# Mutating a helical minibinder against a cyanobacterial RlpA-like protein

The starting design was a 67-residue minibinder that laid two helices against loops of an RlpA-like double-psi beta-barrel domain-containing protein from Cyanophyceae.

Target sequence: MKLPVLVCKLSAASAIAVLGSADPAHAGSQCGTAAYYDQGTVTANGEAFDPGALTAAHPWLPLNSWVTVVDQDTGISTEVRINDRGPWDGERILDMTPAVINIIDPNQTSDLRQVCIYW

Starting binder: MDVEALSDETLERAIGTLEYLTTEFADENSEAIINEGDIEARSTFFRMYRLFARLNAERKRRRRAAQ

Computed backbone of the complex, before any changes:
């Protein structure tokens, strides 16, 4: 089908950048324990904390970058924007808003999740 | 460092200092930190991160002991 390929090539700067950056295996992943937080005022990137937003805190991933969060038990995933820093306990890899954990653990089975994040 | 030997005041100052430094370093260097080939940036960040985690664990221990 030439039209779908041509549409990809009409965003050719993006397609060339995708081909030049067609190395997503090097973008990264991290697995570990995630918790949620429902208290806060202003996130590290200056936003008001919003427990209903699909956002999370991470110690070092770029602010305003997006990750896929996959719950290892449920297999449910969602896209989450990093807008905050932490956790700083050296054990957890991510603190999620209530909106995020409610998506990946809809039966609310625990407050701590084993997740993998991909970027 | 023996974080258990720190006074409560020094512990709180160290936590505040490391929170600032670790956050600023991550914000300025996040691309370098995620680059597995940038050994210096990763080593610097994770040394601060591990010390910060130890300080936080010690503060948590003291708070539990005071309850």
């Amino acid at each position: 089908m030439k039209l779908p390929v041509l549409v990809c090539k009409l965003s050719a700067a993006s397609a060339i950048a995708v081909l030049g950056s067609a190395d997503p295996a090097h973008a990264g992943s991290q697995c570990g324990t995630a918790a949620y937080y429902d208290q806060g005022t202003v996130t590290a990137n200056g936003e008001a904390f919003d427990p209903g937003a699909l956002t999370a805190a991470h110690p070092w991933l770029p602010l305003n970058s997006w990750v896929t969060v996959v719950d290892q038990d449920t297999g449910i995933s969602t896209e989450v924007r990093i807008n905050d820093r932490g956790p700083w306990d050296g054990e957890r890899i991510l603190d999620m808003t209530p909106a995020v954990i409610n998506i990946i653990d809809p039966n609310q089975t625990s407050d701590l999740r084993q997740v993998c994040i991909y970027w | 460092m023996d974080v258990e030997a720190l006074s409560d005041e020094t512990l709180e100052r160290a936590i505040g200092t490391l929170e600032y430094l670790t956050t600023e370093f991550a914000d300025e260097n996040s691309e370098a930190i995620i680059n597995e080939g940038d050994i210096e940036a990763r080593s610097t960040f994770f040394r601060m991160y591990r010390l910060f985690a130890r300080l936080n664990a010690e503060r948590k221990r003291r708070r539990r002991a005071a309850q």

The binder's Ala26, Ile33, Ile34, Phe45 and Phe46 gathered around target Trp60, while its Thr22, Tyr49 and Phe52 met target Trp88. Binder Asp27 formed a salt bridge with target Arg85, and binder Asn56 hydrogen-bonded to the Trp88 backbone.

All structures and binding changes described here are computational predictions rather than experimental observations. Each round mutated the incumbent, meaning the best binder up to that point, and was compared with it.

## Round 1: Ala26Ile + Glu31His + Phe52Trp

In helix 1, Ala26 rested on target Trp60 and Glu31 grazed target Pro62; in helix 2, Phe52 lay against target Trp88. Mutating all three brought a large predicted loss, and no reliable pose emerged. Larger side chains at 26 and 52 may have crowded the tryptophans, but the individual effects could not be separated.

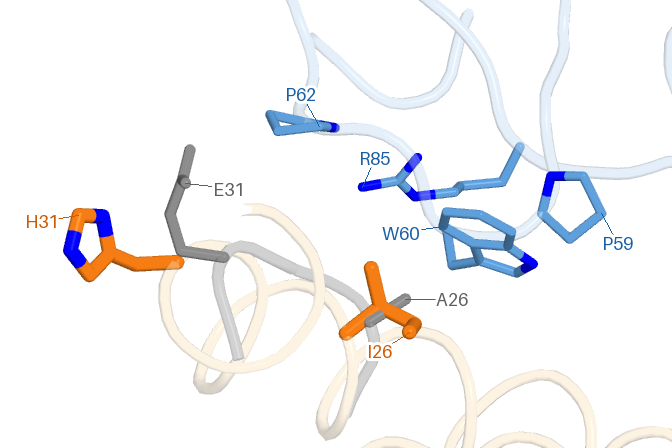
Ala26Ile and Glu31His overlaid on the earlier pose near target Pro59, Trp60, Pro62 and Arg85, with old side chains gray, new ones orange and target residues blue. Throughout, dashed lines are the polar contacts of just the one model drawn; some don't hold up in repeat predictions, and the text doesn't count them.

## Round 2: Asp27Glu + Ile33Val + Phe46Ile

Asp27 supplied the salt bridge to target Arg85, while Ile33 and Phe46 touched target Trp60 from opposite helices. The variant ranked worse, and its placement was uncertain. Trimming two hydrophobic side chains could have loosened the hold on Trp60, though the longer acid might also have contributed.

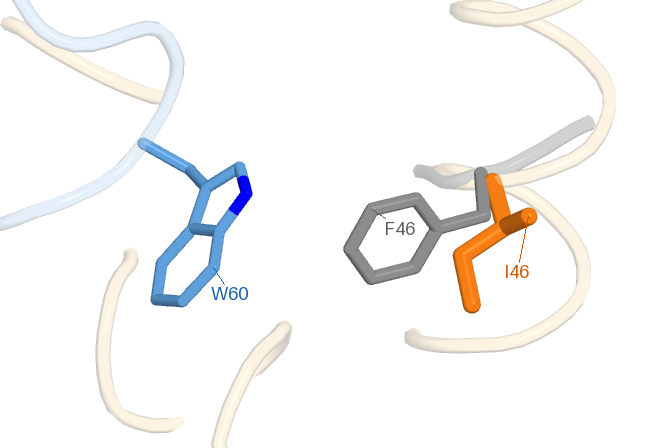
Phe46Ile superimposed on the earlier pose beside target Trp60.

## Round 3: Phe52Ala

This mutation removed the ring that Phe52 placed against target Trp88. The predicted effect was positive, and the variant became the incumbent.

Ala52 only brushed Trp88, and binder Asn56 lost its hydrogen bond to that residue's backbone, but binder Glu19 now reached the tryptophan. Removing bulk plausibly let Trp88 settle better between the helices.

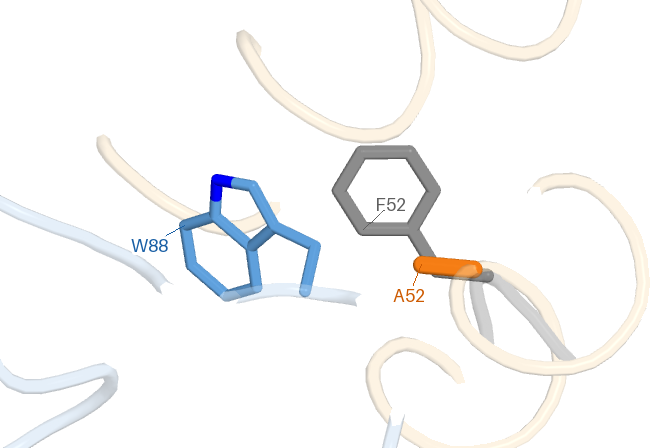
Phe52Ala next to target Trp88.

## Round 4: Ala26Arg + Tyr49Phe + Ala52Leu

Ala26 adjoined target Trp60, Tyr49 spanned target Pro59, Trp88 and Gly90, and Ala52 skimmed Trp88. The combination was expected to be a much weaker binder, and it could not be positioned with confidence. Added bulk at the two alanines was a possible cause, as was the missing tyrosine hydroxyl.

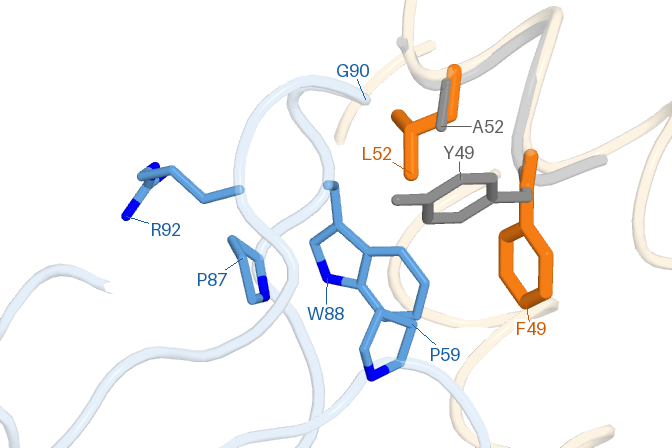
Tyr49Phe and Ala52Leu laid onto the earlier pose, with target Pro59, Pro87, Trp88, Gly90 and Arg92.

## Round 5: Thr23Asp

Thr23, in helix 1, leaned on target Arg85. Replacing it with aspartate produced a large predicted loss.

Asp23 kept that contact and even added a salt bridge to Arg85, so the contacts alone did not explain the result. Perhaps stripping water from a carboxylate, one helical turn from binder Asp27, cost more than the ion pair returned.

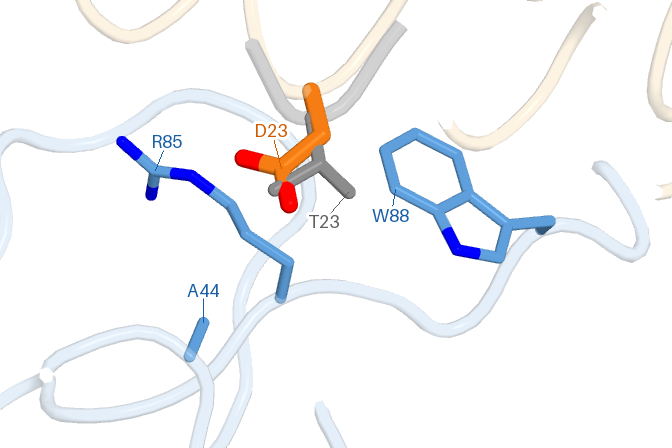
Thr23Asp among target Ala44, Arg85 and Trp88.

## Round 6: Asp27Asn

Asp27, the salt-bridge partner of target Arg85, became a neutral amide of similar size. The variant ranked far better and took over as incumbent, carrying Ala52 with it.

Asn27 hydrogen-bonded to Arg85, and the interface shifted. Binder Ala26 traded target Trp60 for Arg85, and binder Ile34 left target Leu61. In helix 2, Phe45 reached target Trp88 and Asn56 met target Asp89. The amide may have satisfied the arginine without the cost of partly burying a negative charge.

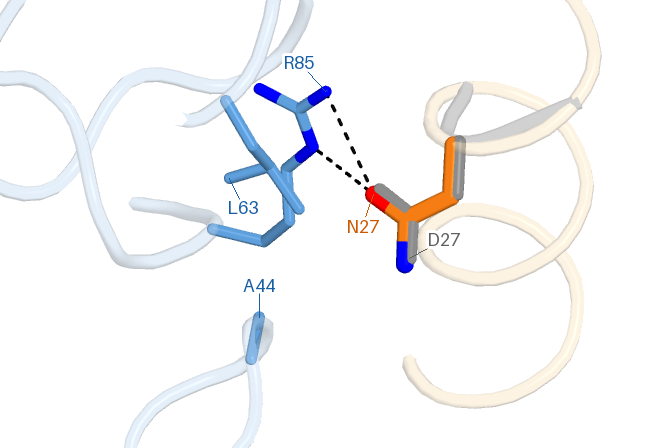
Asp27Asn near target Ala44, Leu63 and Arg85, with the old binder laid onto the new pose.

## Round 7: Phe46Ile

Phe46, which lay against target Trp60, was now mutated alone. The predicted effect was negative. Ile46 made no lasting contact with the target, suggesting that a shorter, branched side chain could not cover the distance that the phenyl ring had.

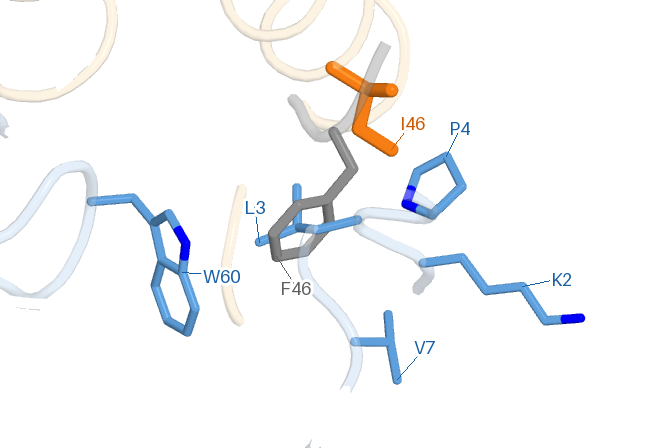
Phe46Ile with target Trp60 and the N-terminal Lys2, Leu3, Pro4 and Val7.

## Round 8: Phe46Tyr + Tyr49Leu + Asn56Ser

Along helix 2, Phe46 touched target Trp60, Tyr49 contacted target Leu3, Pro59, Trp88 and Gly90, and Asn56 sat against target Asp89. A large predicted loss followed, with no trustworthy pose. Losing the broad ring of Tyr49 was a reasonable suspect, although it was never tested alone.

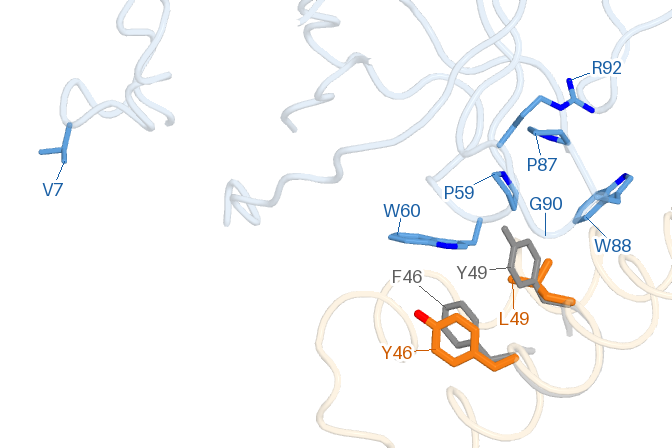
Tyr49Leu and Phe46Tyr with target Val7, Pro59, Trp60, Pro87, Trp88, Gly90 and Arg92.

## Round 9: Ala52Lys

Ala52 had only a glancing contact with target Trp88. With lysine there, the design ranked far worse.

Lys52 did lie against Trp88, binder Ser30 gained a hydrogen bond to the target Trp60 backbone, and binder Ala53 met target Asp89. However, the binder lost the contacts of Phe45 with Trp88 and Asn56 with Asp89, along with a salt bridge from its Lys60 to target Glu91. As with the original phenylalanine, a large side chain here seemed to hinder the neighbors' fit.

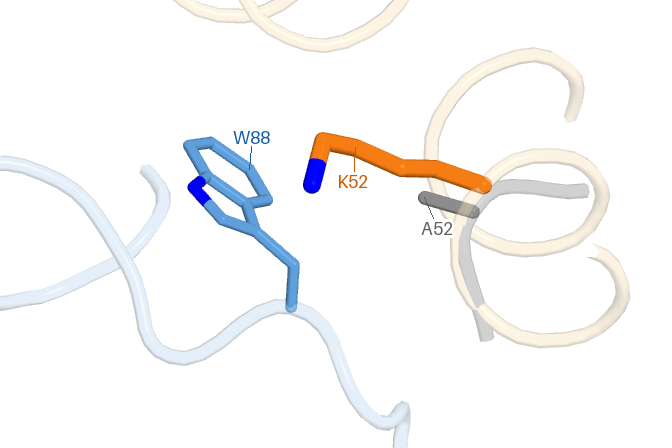
Ala52Lys alongside target Trp88.

## Round 10: Arg42Glu + Phe45Glu + Phe46His

Arg42 had no persistent partner on the target. Phe45 bridged target Pro59, Trp60 and Trp88, and Phe46 adjoined Trp60. The predicted effect was strongly negative, and the binding mode was unresolved. Making both phenylalanines polar probably disrupted the hydrophobic center of the interface.

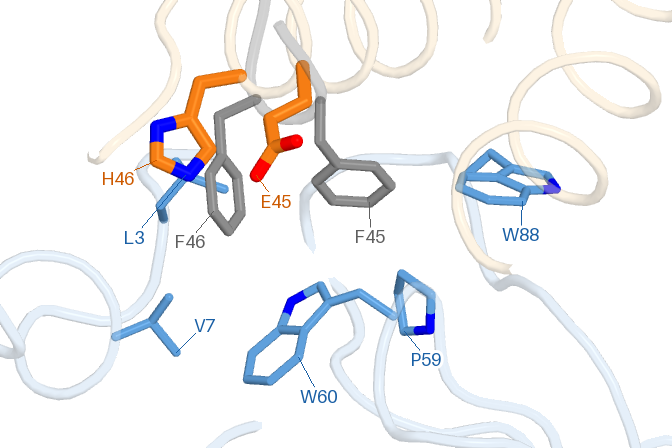
Phe45Glu and Phe46His overlaid on the earlier pose, with target Leu3, Val7, Pro59, Trp60 and Trp88.

## Round 11: Phe45Glu

Here only Phe45 changed, giving up the ring that touched target Pro59 and both tryptophans. This variant was expected to be a far weaker binder, again without a dependable pose. One mutation was thus enough for a large predicted loss, likely because a carboxylate is poorly solvated among nonpolar rings.

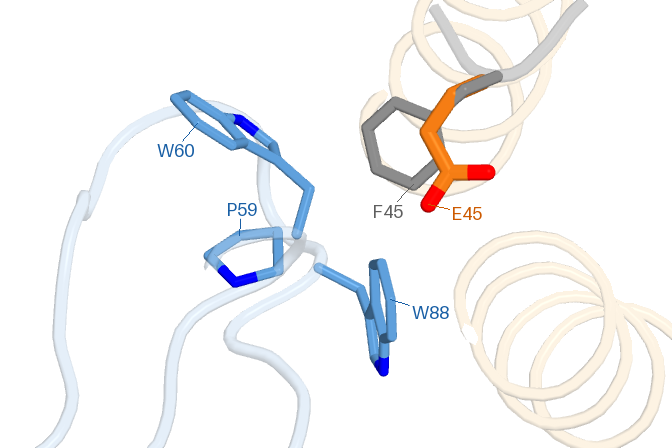
Phe45Glu placed on the earlier pose by target Pro59, Trp60 and Trp88.

## Round 12: Thr23Ala + Ile34Val + Ile39Glu

Thr23 contacted target Arg85, Ile34 touched target Trp60 and Pro62, and Ile39 in helix 2 had no stable target contact. Together the mutations gave a predicted gain, and all three joined the incumbent.

Ala23 kept Arg85 and added target Trp88, Val34 retained both partners, and Glu39 stayed off the interface. A smaller residue at 23 may have allowed a closer approach, but no single mutation could be credited.

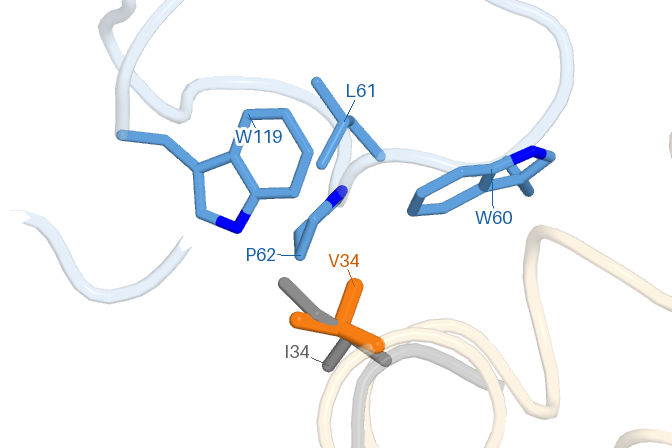
Ile34Val with target Trp60, Leu61, Pro62 and Trp119.

## Round 13: Asn27Gln

Asn27, hydrogen-bonded to target Arg85, was lengthened by one methylene. The result was a predicted loss. Gln27 rested on target Leu63 and no longer made the bond, which suggested that reach mattered here as well as neutrality.

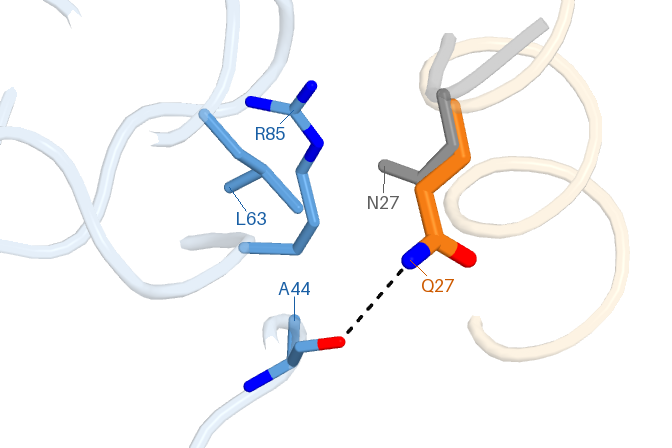
Asn27Gln near target Ala44, Leu63 and Arg85.

## Round 14: Ser30Arg

Ser30 sat in helix 1 against target Pro62. Arginine in its place ranked far worse. Arg30 still touched Pro62, so the contacts offered no clear explanation; crowding or repulsion from nearby target Arg85 was conceivable.

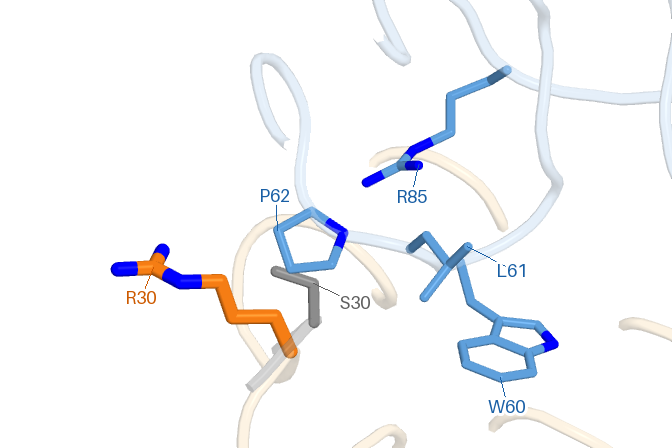
Ser30Arg with target Trp60, Leu61, Pro62 and Arg85.

## Round 15: Phe46Ile + Ala53Arg + Asn56Leu

Phe46 contacted target Trp60, and Ala53 shared a backbone-to-backbone hydrogen bond with target Trp88. Asn56 also bonded to the Trp88 backbone and touched target Asp89. The predicted loss was large, and no convincing pose was found.

Phe46Ile had already been unfavorable alone. In addition, leucine has no side-chain hydrogen-bonding group, and arginine may have obstructed the close backbone approach.

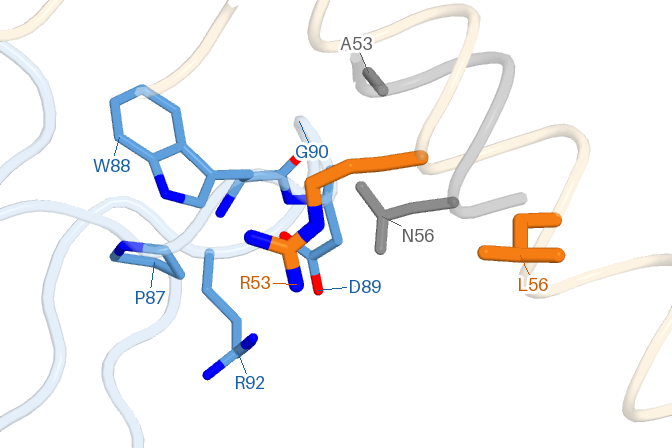
Ala53Arg and Asn56Leu superimposed on the earlier pose, with target Pro87, Trp88, Asp89, Gly90 and Arg92.

## Round 16: Glu19Gln

Glu19, in helix 1, lay against target Trp88. Swapping it for glutamine left predicted binding essentially unchanged, and the incumbent stayed. Gln19 kept the contact, which apparently depended more on shape than on charge.

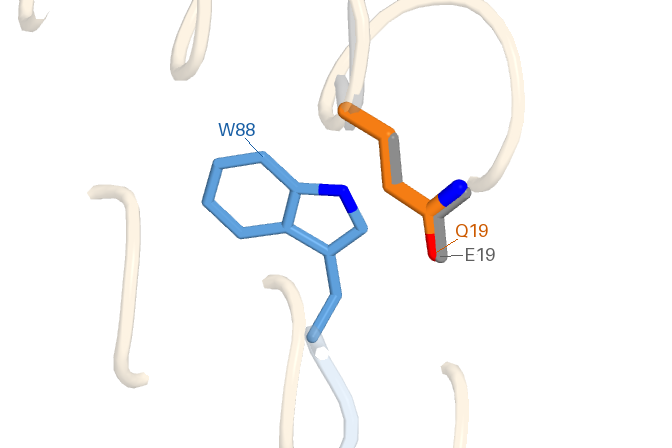
Glu19Gln beside target Trp88.

## The best design and what the target wants

The best design came from round 12 and carried Thr23Ala + Asp27Asn + Ile34Val + Ile39Glu + Phe52Ala. It ranked far better than the start, with a confidently predicted interface.

Final binder: MDVEALSDETLERAIGTLEYLTAEFANENSEAIVNEGDEEARSTFFRMYRLAARLNAERKRRRRAAQ

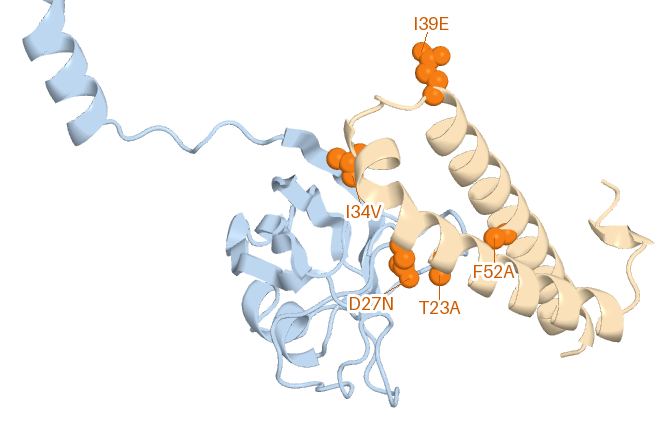
The whole final complex, with the target pale blue, the binder pale orange and side chains that differ from the start as orange spheres.

The predictions favored hydrophobic coverage of target Trp60 and Trp88. Binder Phe45 reached both and did not tolerate glutamate, while phenylalanine beat isoleucine at 46. Binder Ala26, Ile33 and Val34 completed the Trp60 patch. Binder Glu19, Thr22 and Tyr49 flanked Trp88, and Ala53 and Asn56 bonded to its backbone. Apart from 19, where glutamine served equally well, these supporting positions were changed only in combinations or not at all, so their preferences remained less certain.

Near target Arg85, the predictions favored short, neutral binder side chains: asparagine at 27 and, more tentatively, alanine at 23. They also favored small residues at binder positions 30 and 52. The things to avoid were aspartate at 23 or 27 despite the salt bridges, a longer amide at 27, arginine at 30, and bulk at 52.